User: The target is the nonstructural protein from Microviridae sp., and the binder is a nanobody, numbered straight along its chain.
Target sequence: MKTILCSIFDIKSGVYTAPSAFMNDATAIRSATILRADPASPMYAHPEDYVLYKIGEFENTDCSITMETPPIPLGKFIEFKVPAAPTAVDPKNENDPRLEEAKS
Starting nanobody: EVQLVESGGGVVQPGGSLRLSCVASRITISDNVMAWYRQTPGNQRDWLATIGSLGSTYYADSVKGRFTVSRDNAKNTVYLQMNSLRPEDTALYYCRDYNNEYWGQGTLVTVSS
Whatever we call a binding effect here, like every structure we describe, is computed, not measured. The first design pairs G52R in CDR2 with N100Q in CDR3. G52 makes a backbone H-bond to the target's E79, and N100 only grazes the target's A26. Claim: this variant and the baseline are predicted to bind the target about equally. True or false?

Expert: False; the variant is predicted to bind far worse, so the baseline stays as it was. The model finds no reliable placement for R52 or Q100, so there are no new contacts to interpret. One inference is size: a long arginine replaces a residue with no side chain, at a spot close against the target. The two substitutions came together, so neither can be blamed alone.

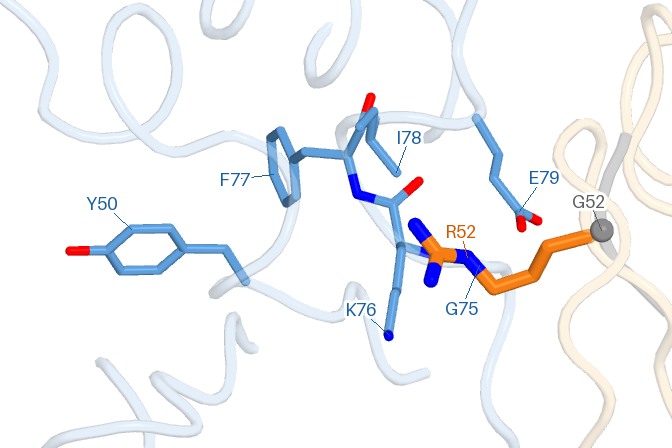
Close-up of G52R laid onto the earlier design's pose, with the old side chain in gray, the new one in orange and target residues including K76, I78 and E79 in blue. Only one of the repeated predictions is pictured each time, with dashes for its possible hydrogen bonds; the text goes by what most predictions agree on, which may be fewer bonds.

User: Next, T50L in CDR2 with Y98F in CDR3. T50's side chain H-bonds to the backbone of the target's P73 and packs against that residue. Y98 packs on the target's D25, I29 and L74, and shares a backbone-backbone H-bond with A26. Does the pair favour predicted binding or disfavour it?

Expert: It disfavours it strongly, and the baseline is unchanged. F98 keeps all of Y98's listed contacts. L50 leaves P73 for the target's L74, and its H-bond is gone. The pose shifts too: V33 moves from the target's F80 to I29, Y58 gains G75, and S56 loses its backbone H-bond to E79. A likely factor is polarity, since leucine's side chain cannot H-bond as threonine's does.

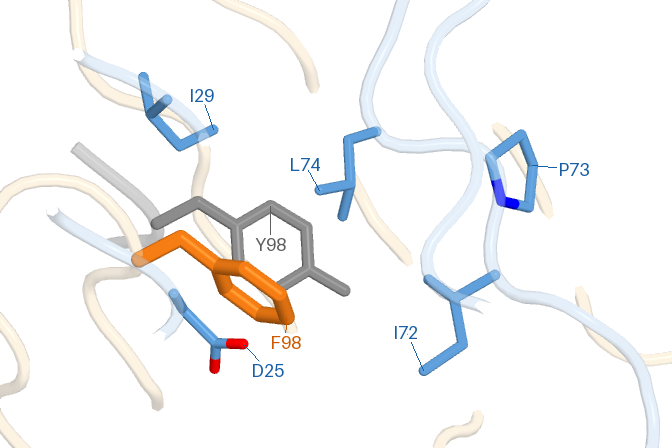
Close-up of Y98F with the target's D25, I29, I72, P73 and L74.

User: Now V33L in CDR1 with R96H in CDR3. V33 packs on the target's F80, and R96 forms a salt bridge with the target's D25. What verdict would you give the pair for predicted binding?

Expert: Unfavourable; predicted binding goes down, and the baseline holds. L33 keeps F80 and adds the target's I29, while H96 has an H-bond to D25 in place of the salt bridge. Nearby, N99 loses I29 and E101 loses its packing on A26. The weaker charge pairing may matter most, as histidine is mostly neutral at ordinary pH, but the pair doesn't isolate it.

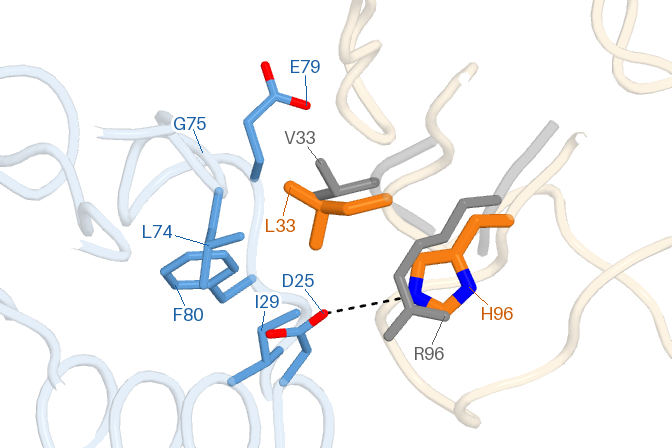
Close-up of V33L and R96H with the target's D25, I29, L74, E79 and F80.

User: Consider Y58F in CDR2 with Y98W in CDR3. Y58 packs on the target's P73. Y98 packs on D25, I29 and L74 and pairs backbone to backbone with A26. If we make both substitutions, do we lose predicted affinity?

Expert: Yes, predicted affinity falls, and the baseline is kept. Yet the packing grows: F58 covers the target's V51, P73, G75 and K76, and W98 adds I72 and P73. In the shifted pose, S53 and L54 also reach K81. Against that, the backbone pairing with A26 disappears, S56 loses its backbone H-bond to E79, and N99 loses I29. Perhaps the added aromatic contact doesn't repay the lost H-bonds.

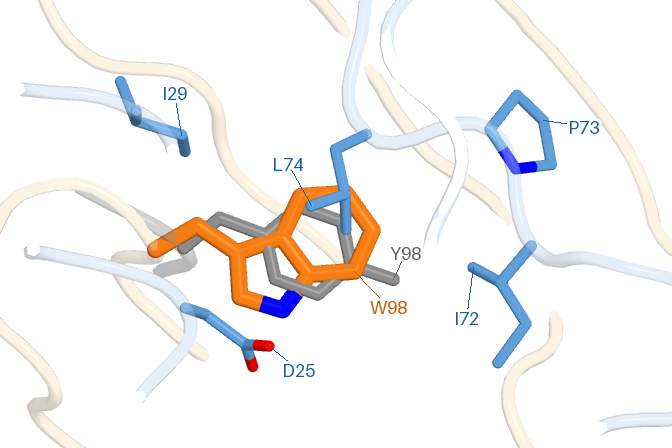
Close-up of Y98W with the target's D25, I29, I72, P73 and L74.

User: Before I put V33M and G52F on the order sheet, tell me: do they hurt predicted binding? V33 packs on the target's F80, and G52 gives a backbone H-bond to E79.

Expert: Yes, predicted binding suffers badly, and the baseline stands. Neither M33 nor F52 gets a trustworthy position in the model, so the contacts can't explain the drop. Size is again a reasonable suspicion at position 52, where phenylalanine, like arginine, is far bulkier than glycine. The share owed to V33M is unknown.

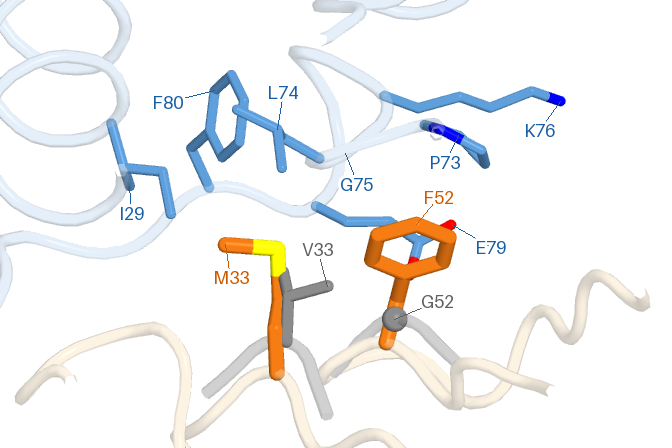
Close-up of G52F and V33M with target residues including I29, L74, E79 and F80.

User: Then S56T in CDR2 with N99F in CDR3. S56 H-bonds to the target's E79 through both its backbone and its side chain, and N99 packs on I29. Claim: this variant and the baseline are predicted to bind about equally. True or false?

Expert: False; the variant is predicted to bind far worse, and the baseline doesn't change. The model commits to no dependable pose for T56 or F99. Serine to threonine is a mild change that keeps the hydroxyl, whereas asparagine to phenylalanine swaps a polar side chain for a large aromatic one. That makes N99F the likelier culprit, though only by inference.

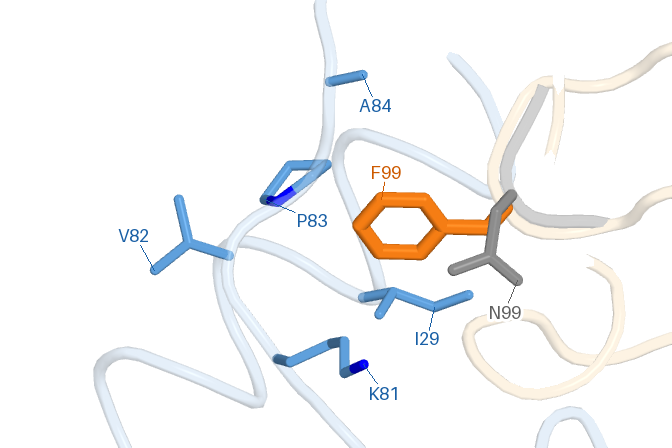
Close-up of N99F with the target's I29, K81, V82, P83 and A84.

User: What about S53D in CDR2 with Y102F in CDR3? S53 H-bonds to the target's E79 with its own backbone, and its side chain H-bonds to E79's backbone. Y102 has no steady contact with the target. Does the pair favour predicted binding or disfavour it?

Expert: It disfavours it by a wide margin, so the baseline remains. D53 keeps the backbone H-bond and packs on the target's E79 and K81, but loses the side-chain H-bond. F102 still has no steady contact. The pose shifts: V33 gains I29, Y58 gains G75 and an H-bond to K76's backbone, and S56 loses its backbone H-bond to E79. Charge is the probable problem, with a negative aspartate now close to the negative E79.

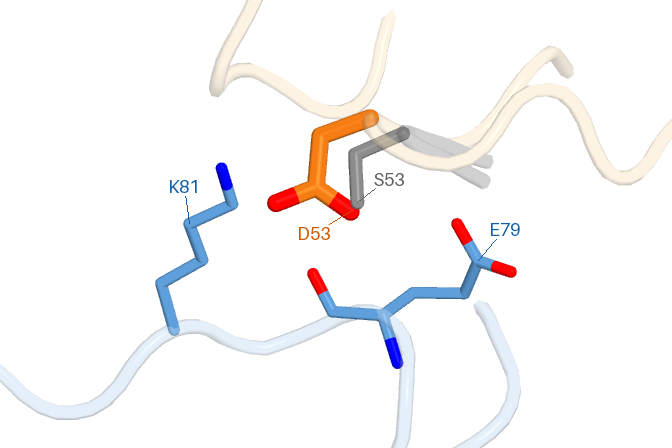
Close-up of S53D with the target's E79 and K81.

User: Here is Y98I with N100Q, both in CDR3. Y98 packs on the target's D25, I29 and L74 and has the backbone pairing with A26, which N100 just touches. What verdict would you give for predicted binding?

Expert: Unfavourable; predicted binding goes down, and we keep the baseline. I98 still packs on the same target residues, but the pose shifts and the backbone pairing with A26 is lost. Q100 touches A26 as lightly as N100 did. R96 gains packing on D25, while E101 loses its own. Isoleucine is smaller than tyrosine and not aromatic, so it may fill this site less well.

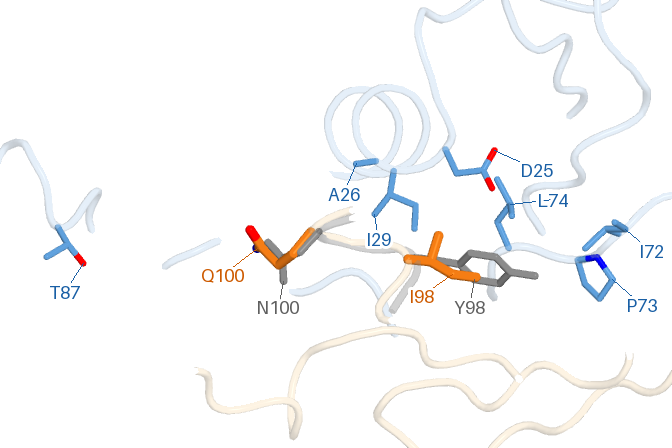
Close-up of Y98I and N100Q with target residues including D25, A26, I29 and L74.

User: Y98W again, this time with Y102K. In the baseline, Y98 has the contacts just described and Y102 has no steady one. If we make both substitutions, do we lose predicted affinity?

Expert: Yes, predicted affinity falls a long way, and the baseline is untouched. W98 keeps the backbone pairing with A26 and packs on the target's D25, I72 and L74, but no longer on I29. K102 still lacks a steady contact. Y58 gains G75 and an H-bond to K76's backbone. However, T50 loses its H-bond to P73's backbone, S56 its backbone H-bond to E79, and E101 its packing on A26. Those losses may outweigh what the larger ring brings.

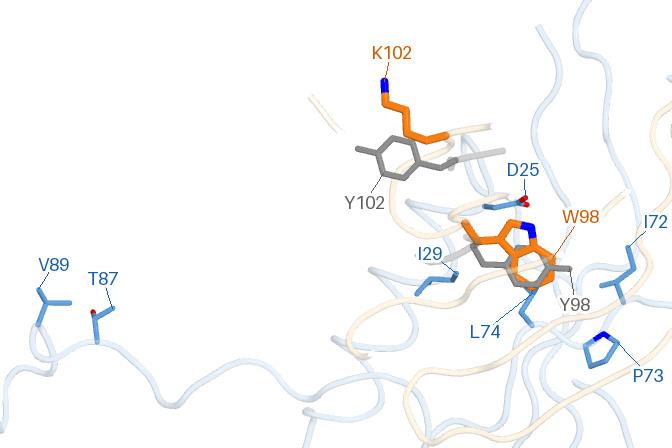
Close-up of Y98W and Y102K with target residues including D25, I29, I72 and L74.

User: Before I put V33N and S56T on the order sheet, tell me: do they hurt predicted binding? V33 packs on the target's F80, and S56 H-bonds to E79 through backbone and side chain.

Expert: No, they are predicted to help, so N33 and T56 both enter the baseline. N33 still packs on F80, and its side chain now H-bonds to the backbone of the target's L74. T56 keeps both of S56's H-bonds. G55 gains a backbone H-bond to E79 as S53 loses its own. The likely gain is polarity at position 33, because valine's side chain has nothing to H-bond with. The pair still shares the credit.

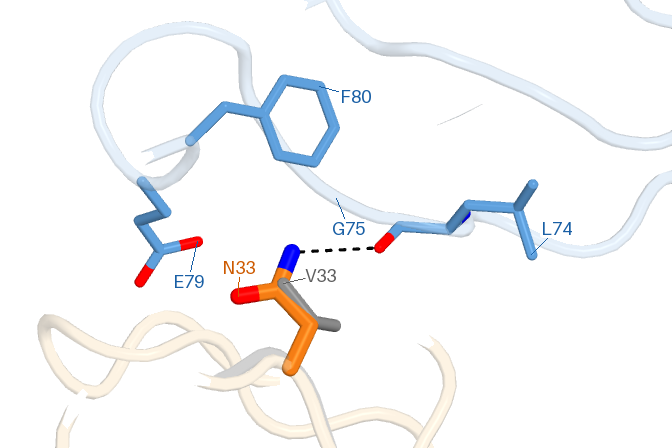
Close-up of V33N with the target's L74, G75, E79 and F80.

User: From that new baseline, take N33H with R96H. N33 H-bonds to L74's backbone and packs on F80, and R96 has its salt bridge with the target's D25. Claim: this variant and the baseline are predicted to bind about equally. True or false?

Expert: False; the variant is predicted to bind worse, and the baseline stays put. H33 actually reaches further, with H-bonds to the backbones of the target's L74 and E79 and packing on E79 and F80. H96 has only an H-bond to D25. Y98 gains I29, but T50 loses its packing on P73 and L54 loses I78. Losing the full charge pair at D25 is a plausible cause, as it was when R96H came with V33L.

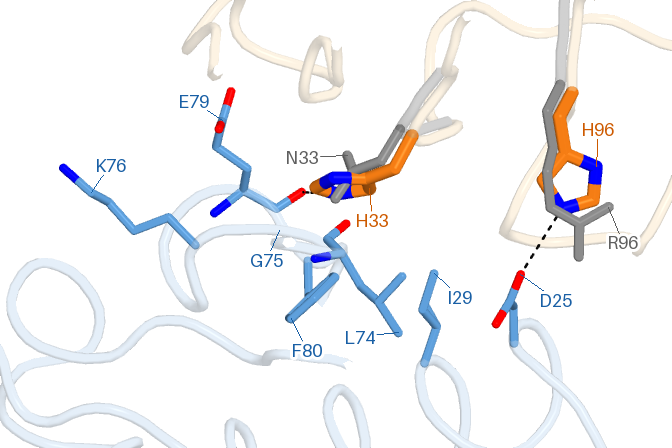
Close-up of N33H and R96H with target residues including D25, L74, E79 and F80.

User: Now N33G with S53R. N33 has the contacts you just heard, and S53's side chain H-bonds to the backbone of the target's E79. Does the pair favour predicted binding or disfavour it?

Expert: It disfavours it heavily, and the baseline carries on. G33 has no steady contact. R53 H-bonds to E79 through both backbone and side chain and packs on the target's K81, but sits close to the target's R36. T56 and Y98 gain packing, on E79 and I29, while T50 loses P73, T56 its backbone H-bond to E79, and N99 its hold on I29. Two things could contribute: glycine has no side chain to H-bond with, and arginine places like charges together.

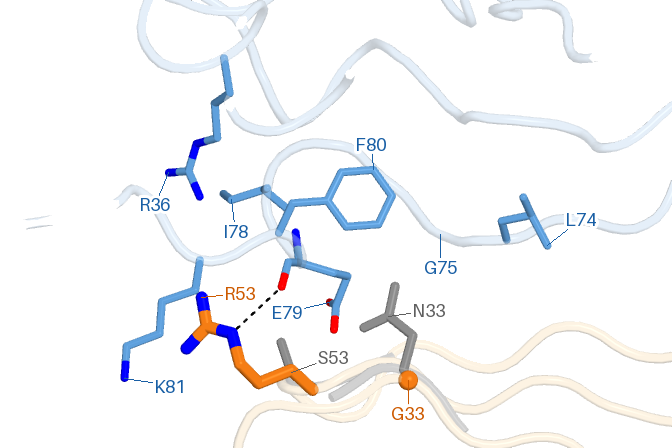
Close-up of S53R and N33G with target residues including R36, L74, E79 and K81.

User: Y58W in CDR2 with E101S in CDR3. Y58 packs on the target's P73. E101 packs on N24, D25 and A26, and its side chain H-bonds to the backbones of D25 and A26, though its negative charge lies close to D25's. What verdict would you give for predicted binding?

Expert: Favourable; predicted binding goes up, and W58 and S101 join N33 and T56 in the baseline. W58 spreads over the target's V51, P73, G75 and K76. S101 keeps the H-bonds to the backbones of D25 and A26 and adds one to N24, while packing only on N24. Relief of the charge clash with D25 and the broader aromatic surface at 58 both fit the gain, and the pair can't tell them apart.

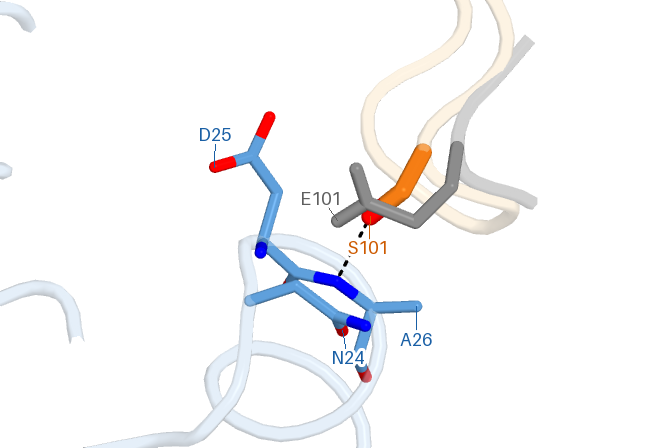
Close-up of E101S with the target's N24, D25 and A26.

User: Next is S53G with N100S. S53's side chain H-bonds to E79's backbone, and N100 lightly touches the target's A26. If we make both, do we lose predicted affinity?

Expert: Yes, predicted affinity falls, and the baseline is retained. G53 has little more than a graze against E79, and S100 touches A26 as faintly as N100 did. The simplest inference is that glycine lacks the side chain that made the H-bond.

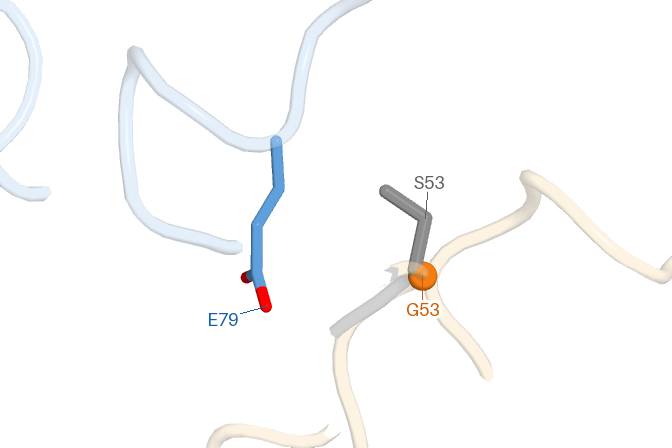
Close-up of S53G with the target's E79.

User: Before I put S53V and T56R on the order sheet, tell me: do they hurt predicted binding? S53 has that same H-bond. T56 packs on the target's K76 and H-bonds to E79 through backbone and side chain.

Expert: Yes, predicted binding suffers severely, and the baseline is as before. Neither new side chain settles into a pose worth reading, so the contacts give no explanation. It would fit that valine, being nonpolar, cannot make serine's H-bond, but T56R may matter just as much.

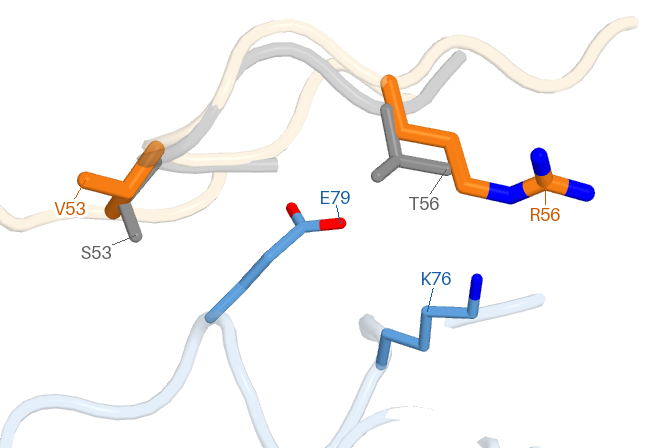
Close-up of T56R and S53V with the target's K76 and E79.

User: T50V with S101L, then. T50 H-bonds to P73's backbone and packs on P73. S101 packs on the target's N24 and H-bonds to it, and to the backbones of D25 and A26. Claim: this variant and the baseline are predicted to bind about equally. True or false?

Expert: False; the variant is predicted to bind far worse, and the baseline survives intact. V50 still packs on P73, and L101 packs on N24 and A26, but the side-chain H-bonds at both positions vanish. N33 also loses its packing on F80. Both replacements are nonpolar, which probably explains much of the fall.

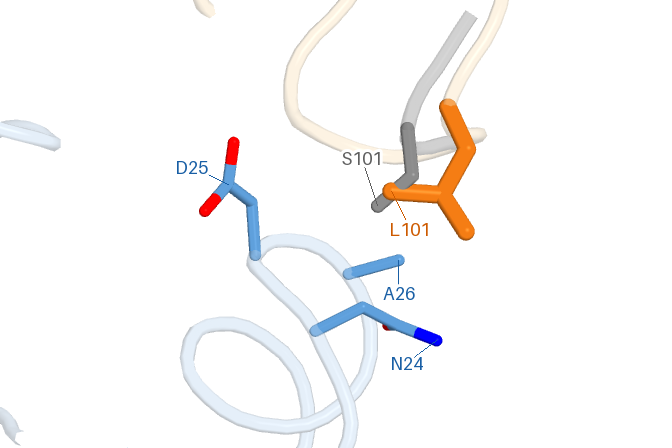
Close-up of S101L with the target's N24, D25 and A26.

User: Now Y98W with S101H. In this baseline Y98 packs on the target's D25 and L74 and keeps the backbone pairing with A26. S101 has the H-bonds just described. Does the pair favour predicted binding or disfavour it?

Expert: It disfavours it, and the baseline is still the one to beat. W98 keeps the pairing with A26 and adds packing on I29 and I72. H101 packs on N24 and D25 and H-bonds to D25, but gives up serine's H-bonds to N24 and to the backbones of D25 and A26. Once more, wider packing seems not to make up for lost H-bonds.

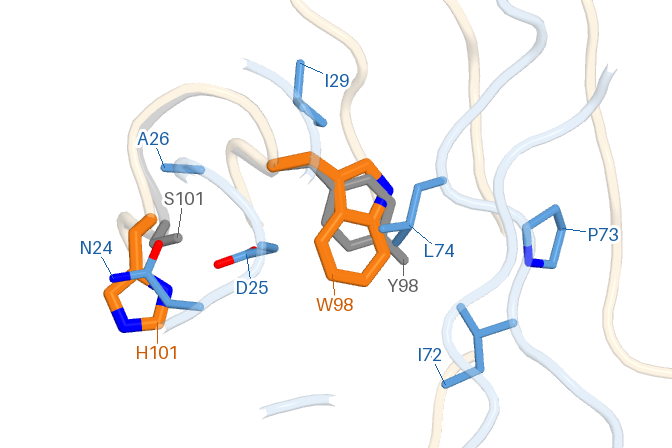
Close-up of Y98W and S101H with target residues including N24, D25, A26, I72 and L74.

User: And L54P with G55Q, neighbours in CDR2? L54 packs on the target's I78 and E79, and both residues make backbone H-bonds to E79. What verdict would you give for predicted binding?

Expert: Unfavourable; predicted binding drops sharply, and the baseline keeps its sequence. The model offers no firm position for P54 or Q55. Proline restricts the backbone, in a stretch that works through backbone H-bonds, so that is a fair suspicion, but G55Q could share the blame.

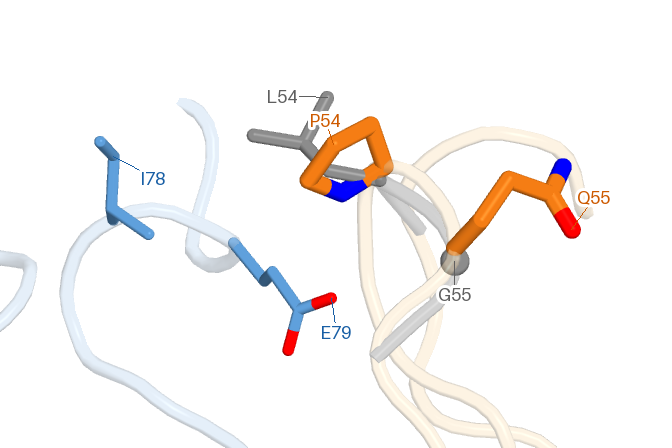
Close-up of L54P and G55Q laid onto the earlier design's pose, with the target's I78 and E79.

User: Which sequence is the overall best, then, and what does this target want from a binder?

Expert: The best is the baseline carrying V33N, S56T, Y58W and E101S, predicted to bind far better than the starting nanobody.
Final design: EVQLVESGGGVVQPGGSLRLSCVASRITISDNNMAWYRQTPGNQRDWLATIGSLGTTWYADSVKGRFTVSRDNAKNTVYLQMNSLRPEDTALYYCRDYNNSYWGQGTLVTVSS

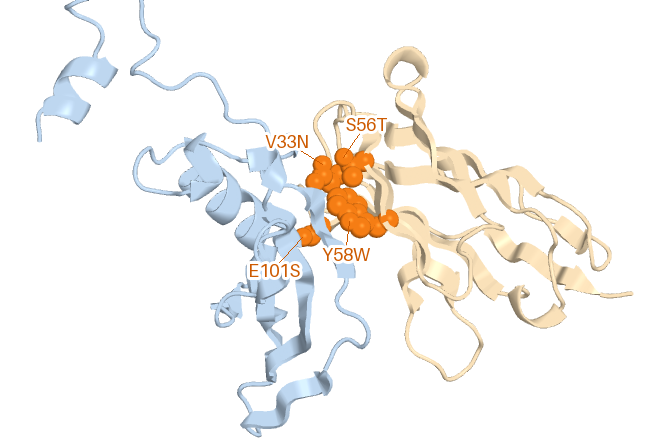
The whole final complex, with the target in pale blue, the binder in pale orange and the side chains that differ from the start as orange spheres.

User: And the lessons, position by position?

Expert: Around the target's E79, the predictions favor a CDR2 that is small, polar and uncharged. S53 does best as serine: aspartate, arginine, glycine and valine all came with losses, though always alongside another substitution. Keep G52 free of bulk, leave L54 and G55 alone, and hold a hydroxyl at 56, where serine and threonine make the same H-bonds to E79.

Along the target's strand from I72 to K76, they favor T50 for its H-bond to P73's backbone, since leucine and valine both lose it. They also favor a broad aromatic at 58. Tryptophan there came with a gain, shared with E101S, while phenylalanine was only tried beside Y98W and remains unsettled. At 33, asparagine adds an H-bond to L74's backbone; leucine, methionine, glycine and histidine all appeared in losing pairs.

Near the target's D25, they favor a positive R96, and a small, neutral, polar residue at 101. Serine suits 101 better than leucine or histidine did, and glutamate puts like charges together. Y98 is best left as tyrosine, since phenylalanine, isoleucine and tryptophan never came with a gain. N99 is safer as asparagine than phenylalanine. D31, with its salt bridge to the target's K81, and W47, packed on I72 and P73, were never varied, so their contacts are a reason to keep them, not a tested result.

Above all, avoid negative charge beside D25 or E79, bulk at position 52, and greasy packing bought at the cost of H-bonds. Because every design changed two residues at once, these remain leanings of the predictions, not isolated effects.